User: The target is a VOC family protein: MKVFKVLARVYINEKQIEESISIYEQLFSEKCYMHIKVPEMGLELAQVGSILLLAGSEKVLVPLKSTDATFLVDSLSEWREELLKRGAIILDGPREIPTGMNMEVKHSDGAVIEYVQHDKEKLDAINLVTK

The starting nanobody is: EVQLVESGGGLVQPGGSLRLSCAASGFVFSAFFMSWVRQAPGKGLEWVATIYPDGSRTDYVDSVKGRFTISRDNAKKSLYLQMNSLRAEDTAVYYCAKLAPGAVFSMYRGQGTLVTVSS

In silico complex, binder last:
């Protein structure tokens, strides 16, 4: 079981996504890793380094703000078993998402964490569409 | 497992009213934001309304504000949408949606209930 990256979640207006990507690309000297549109949710997502940008209207973003961080991980099934053994509560999932699979977990200390297992082929296909 | 079952759709004349219901099971209903979303023929999904877990606040898309009212009964694990002054553009399949707390992509929805506004 590995955590590949811990992402800080940054919430922005839907019209700010390109400007925000540019800000973090310059600050980190890293290119945007993932940029996808989720129009059925009114949401646009981008990852630059350890920042996850969530762009949408205030009304769309409010339900998403209760998650403290996003962990990119190797195997949701292995992480789920270990987290349950340690007294965590699975709030949602595992379930399919456009880039692979996710689940929402409340740790025994009260932290609410999204765990994401990306599927490389799905992620590559989506990044091509959003360009 | 999450189950959401919508009901109350039908054919109604412009200016009419309908009340949609959603029966929820398989999760702690009172812990989650709940929403109505709709899909008009040939269109994508549109968010309609959201209600806070405790029912203390509601939010609406501008096009339905003042006409639609979202409500919940946590004891009955039920979500409602009162639709008044219906217009032709309100014609859609309406879905009850559970949003996972803070999850980026997690939306559960039922099979939907069809609302047709037509003379």
């Amino acid at each position: 079981m590995k955590v590949f990256k811990v992402l800080a979640r940054v919430y922005i207006n839907e019209k700010q996504i390109e400007e925000s990507i540019s800000i973090y690309e310059q600050l980190f000297s890293e290119k945007c890793y993932m940029h996808i549109k989720v129009p059925e949710m009114g949401l646009e997502l981008a990852q630059v380094g350890s920042i996850l940008l969530l762009a949408g209207s205030e009304k769309v973003l409010v339900p998403l703000k209760s998650t403290d961080a996003t962990f990119l991980v190797d195997s949701l099934s292995e992480w789920r078993e270990e987290l349950l053994k340690r007294g965590a509560i699975i709030l949602d999932g595992p379930r399919e998402i456009p880039t692979g699979m996710n689940m929402e977990v409340k740790h025994s200390d009260g932290a609410v964490i999204e765990y994401v297992q990306h599927d490389k082929e799905k992620l590559d296909a989506i990044n091509l569409v959003t360009k | 497992e999450v189950q959401l079952v919508e009901s109350g759709g039908g054919l109604v004349q412009p200016g009419g009213s309908l009340r949609l219901s959603c029966a929820a099971s398989g999760f702690v209903f009172s812990a989650f934001f709940m929403s109505w979303v709709r899909q008009a023929p040939g269109k994508g999904l549109e968010w309609v309304a959201t209600i806070y877990p405790d029912g203390s606040r509601t939010d609406y898309v501008d096009s339905v504000k003042g006409r639609f009212t979202i409500s919940r009964d946590n004891a009955k694990k039920s979500l409602y949408l009162q639709m008044n002054s219906l217009r032709a553009e309100d014609t859609a399949v309406y879905y009850c949606a559970k949003l996972a707390p803070g999850a980026v992509f997690s939306m559960y929805r039922g099979q939907g209930t069809l609302v047709t506004v037509s003379s």

Expert: All structures, and all gains or losses in binding, are computed rather than measured.

User: What does P101A+S106P do in the binder's CDR3?

Expert: The starting design, our first reference, has no reliable pose, so the contacts of P101 and S106 are unknown. The modelled interaction stays about the same. The variant cannot be placed reliably either, and the reference stands.

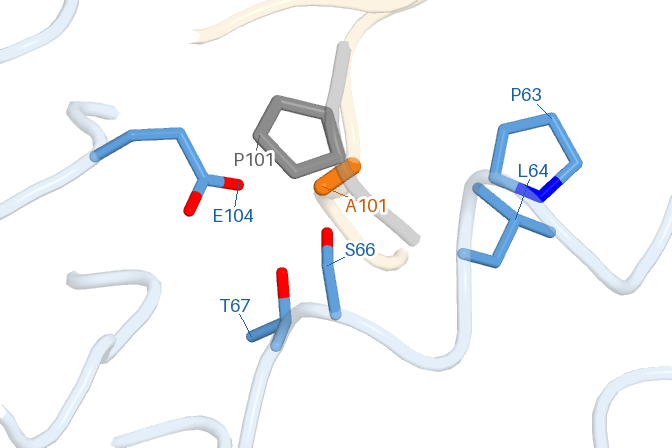
P101A is shown with the old binder laid onto the new pose, the old side chain gray, the new one orange, and target P63, L64, S66, T67 and E104 blue. The close-ups each come from a single predicted structure, whose polar contacts are dashed; the description keeps to bonds found in a majority of the models.

User: And F105E?

Expert: The partners of F105, also in CDR3, are uncertain. Predicted binding is essentially unchanged. Trading the ring for an acid leaves the pose unresolved, and the substitution is not kept.

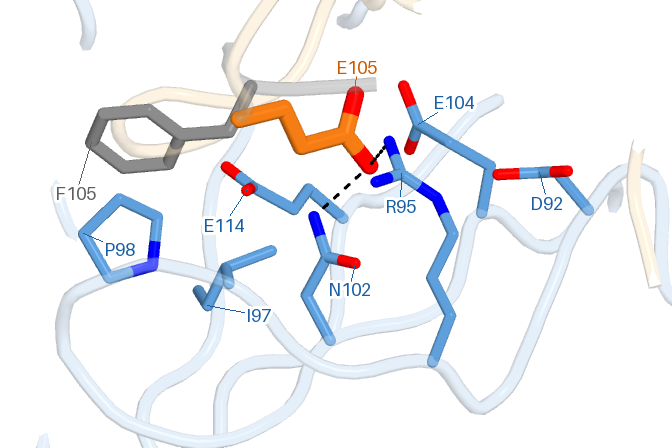
F105E is shown with target D92, R95, I97 and E104.

User: What about F33L+S106N?

Expert: Neither F33 in CDR1 nor S106 has contacts that can be trusted. The pair is predicted to destabilize the complex. With no dependable pose before or after, the cause is unclear.

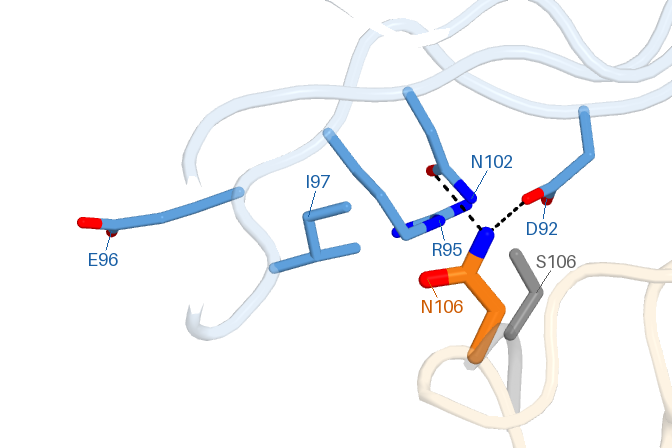
S106N appears with target D92, R95, E96 and I97.

User: How does V104M fare?

Expert: What V104 in CDR3 touches is unknown here. The modelled interaction holds roughly level. The longer, flexible methionine does not settle the pose, so the reference remains.

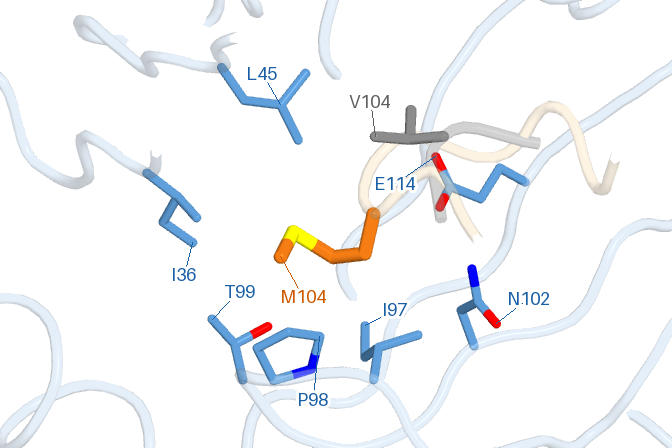
V104M is drawn with target I36, L45, I97 and P98.

User: And Y52L+G102W?

Expert: Y52 in CDR2 and G102 in CDR3 have no assignable partners. The modelled interaction gets weaker. Tryptophan adds bulk and restricts a backbone that glycine leaves flexible, but the pose is too uncertain to blame either substitution.

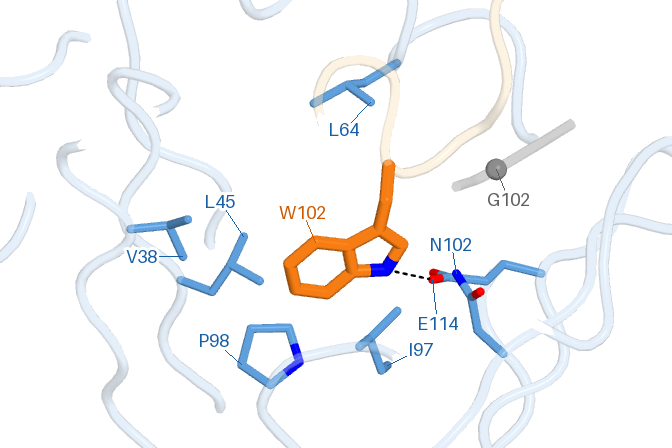
G102W is shown with target V38, L45, L64 and I97, the old binder laid onto the new pose.

User: What does M107F do?

Expert: M107 in CDR3 likewise has no defined contacts. This substitution is predicted to stabilize the complex, and the variant becomes the reference. F107 rests against target M41, and a rigid ring on that nonpolar side chain probably helps anchor the loop.

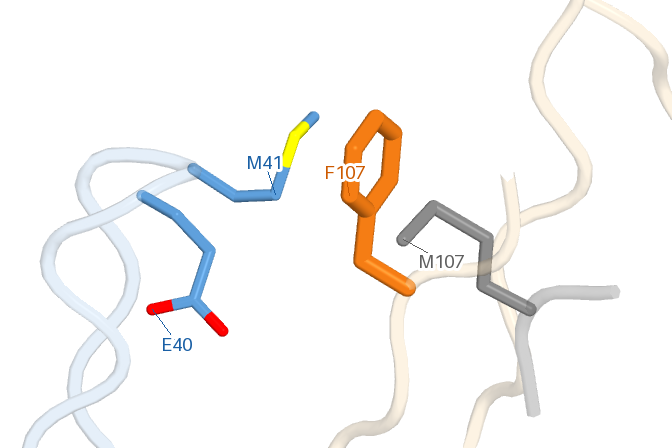
M107F appears with target E40 and M41.

User: What about F32W+L99N?

Expert: F32 in CDR1 lies against target L91 and D92, and L99 in CDR3 against target M41 and P63. The modelled interaction gets much weaker, and the pose becomes unreliable. The larger ring may not fit, or polar asparagine may suit the nonpolar patch poorly.

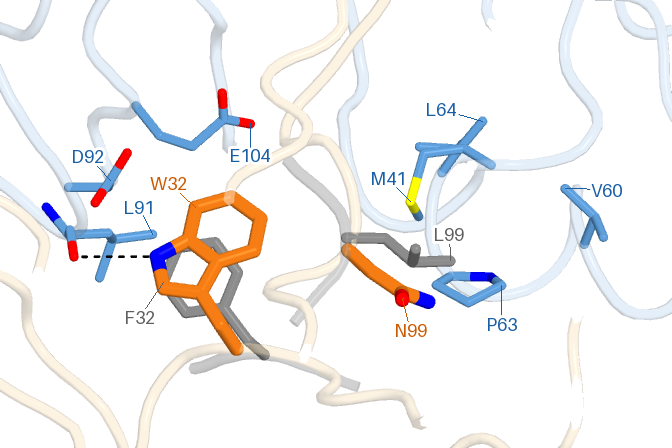
F32W+L99N is drawn with target M41, P63, L91 and D92.

User: And P101R+F105E?

Expert: Binder P101 touches target L64 and T67, while F105 touches target V38. The pair is predicted to stabilize the complex greatly and is carried forward.

R101 forms a salt bridge with target E104 and hydrogen bonds with target S66 and T67, while its backbone bonds to target R9 and T67. Binder A103 also gains contact with target L45. E105 sits near like charges on target D92 and E104. Arginine's polar network seems the likelier source of the gain, since F105E alone changes little in the starting design, but no variant isolates P101R.

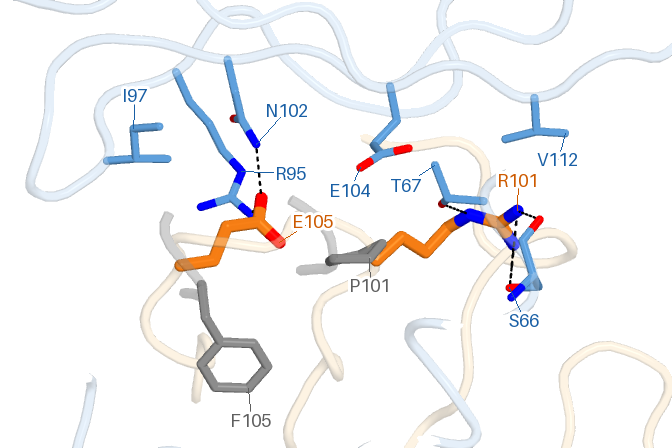
P101R+F105E is shown with target S66, T67, R95 and E104.

User: How does E105Y+S106A compare?

Expert: Binder E105 lies near those two target acids, and S106 grazes target E40 and M41. The modelled interaction becomes far weaker. Y105 meets target V38 and P98, and A106 has no lasting contact. Binder V104 trades target L45 for I97, and R101 loses a hydrogen bond to target T67. This rearrangement may outweigh any relief of charge repulsion.

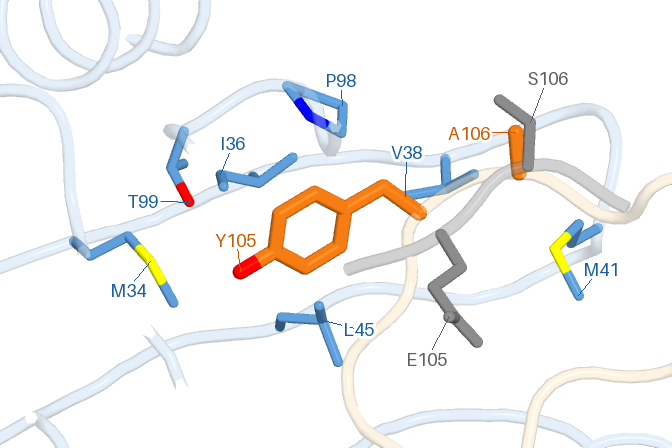
E105Y+S106A appears with target V38, M41, L45 and P98.

User: What about F32R+V104Y?

Expert: Binder F32 covers target L91 and D92, and V104 nestles among target I36, L45, P98 and T99. A large destabilization is predicted, with no trustworthy pose left. Losing the CDR1 ring or crowding the valine's site could each be responsible.

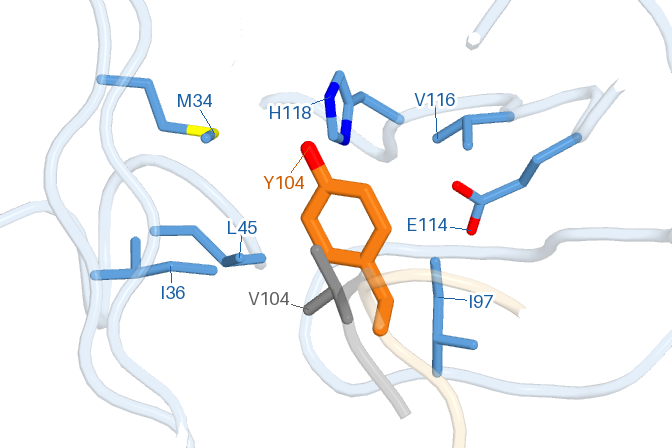
V104Y is drawn with target M34, I36, L45 and I97.

User: And V104G+E105P?

Expert: Binder V104 occupies that largely nonpolar site, with E105 near target D92 and E104. The modelled interaction weakens. G104 only brushes the target, while P105 lies on target I97 and P98. R101 gains contact with target V112 but loses a hydrogen bond to T67. Adjacent glycine and proline may reshape the loop unfavorably.

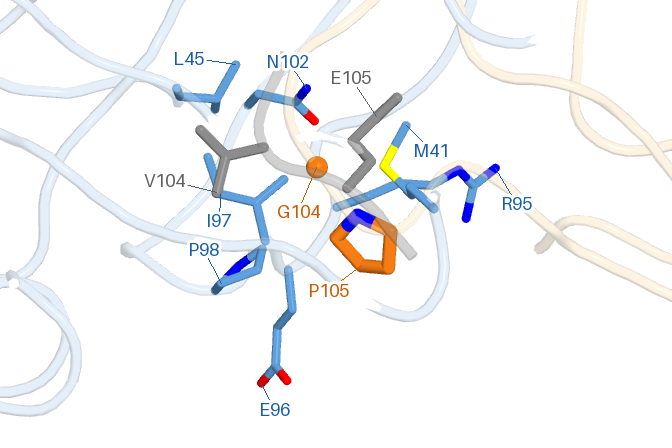
V104G+E105P is shown with target M41, I97, P98 and N102.

User: What does F27L+F32Y do?

Expert: In CDR1, F27 leans on target D92, and F32 on target L91 and D92. Together the substitutions are predicted to destabilize the complex sharply. Y32 keeps both partners, but L27 hardly reaches them. Despite a few new CDR3 contacts, R101 loses its packing against target E104 and a hydrogen bond to T67. The two phenylalanines may help seat the whole binder.

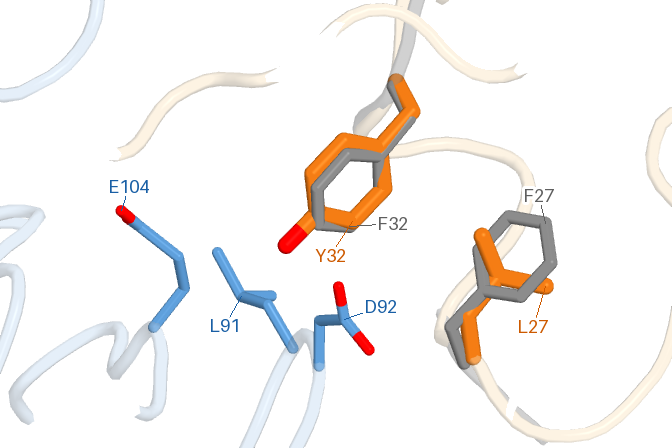
F27L+F32Y appears with target L91, D92 and E104.

User: And V28L?

Expert: V28 in CDR1 touches target L91, and their backbones share a hydrogen bond. The modelled interaction gets weaker. L28 preserves both contacts, so they do not explain the result, though binder R101 loses a hydrogen bond to target T67.

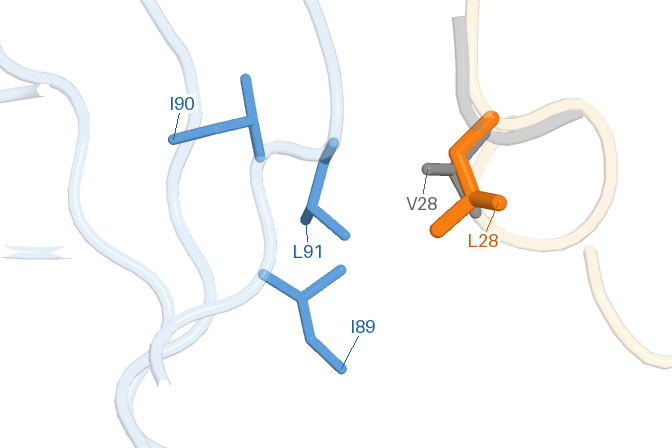
V28L is drawn with target I89, I90 and L91.

User: How about A100P+V104G?

Expert: A100 in CDR3 skims target M41, P63 and L64, while V104 contacts target I36, L45, P98 and T99. The modelled interaction gets stronger, making this the reference. P100 packs against target M41, G104 makes only light contact, and R101 gives up its backbone bond to target T67. Proline may stiffen the loop while adding nonpolar contact. V104G also occurs in a losing pair, so glycine cannot be credited on its own.

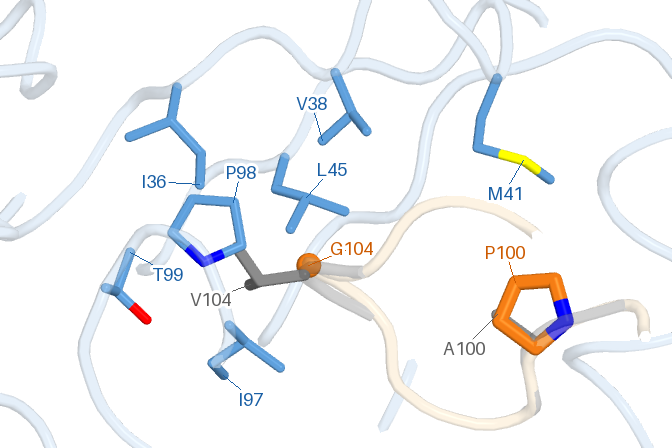
A100P+V104G is shown with target V38, M41, L45 and P98.

User: And F32L+R101L?

Expert: Binder F32 rests on target L91 and D92, while R101 hydrogen-bonds to target R9, S66 and T67 and lies against E104. The pair is predicted to destabilize the complex. L32 scarcely touches its partners. L101 still meets target E104 and makes a backbone bond to T67, but its side chain cannot hydrogen-bond. Binder L99 and A103 lose contact with target P63 and L54, respectively. Reduced packing and lost polar bonds probably both matter.

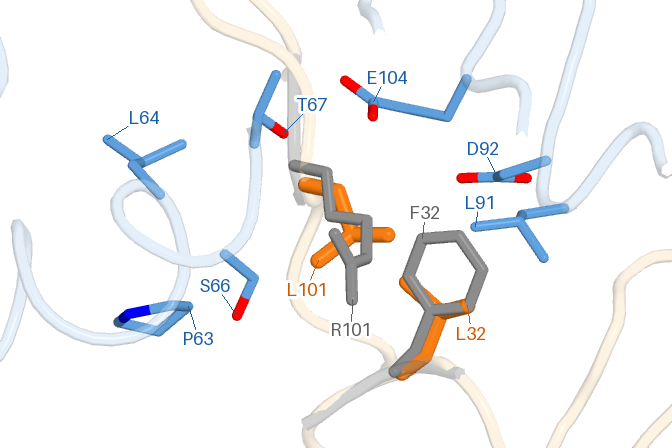
F32L+R101L appears with target S66, T67, L91, D92 and E104.

User: Which design is best overall?

Expert: The one carrying A100P+P101R+V104G+F105E+M107F, whose modelled interaction is far stronger than the start's and whose pose is confidently predicted: EVQLVESGGGLVQPGGSLRLSCAASGFVFSAFFMSWVRQAPGKGLEWVATIYPDGSRTDYVDSVKGRFTISRDNAKKSLYLQMNSLRAEDTAVYYCAKLPRGAGESFYRGQGTLVTVSS

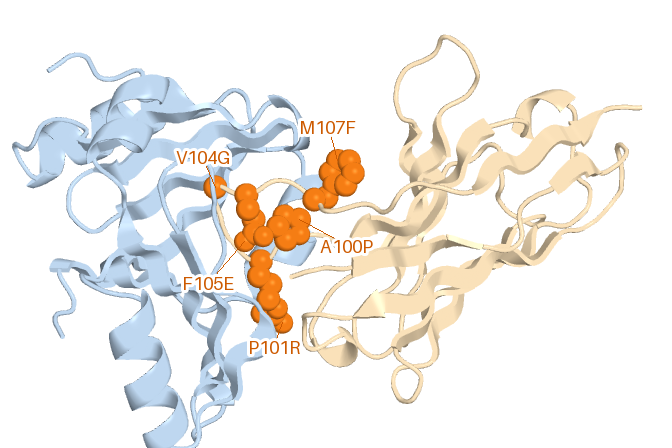
The final complex has the target pale blue, the binder pale orange, and side chains differing from the start as orange spheres.

User: What does this target want from a binder?

Expert: The predictions favor nonpolar side chains on several patches: binder P100 and F107 on target M41, F33 and L99 on target P63, and small A103 on target L45 and L54. In CDR1, they favor aromatic F27 and F32 along target L91 and D92, with V28 bonding backbone to backbone.

The favored polar contacts center on binder R101, a long hydrogen-bond donor reaching target S66 and T67 beside acidic E104. In the final model, binder K98 forms a salt bridge with target D92, and binder E105 forms one with target R95 despite nearby acids. Binder S106 and Y108 hydrogen-bond to target E40 and R95, respectively.

The predictions disfavor leucine at binder position 28. They also argue against replacing F27, F32, L99 or R101, or placing tyrosine at 104 or 105, although that evidence comes only from paired substitutions.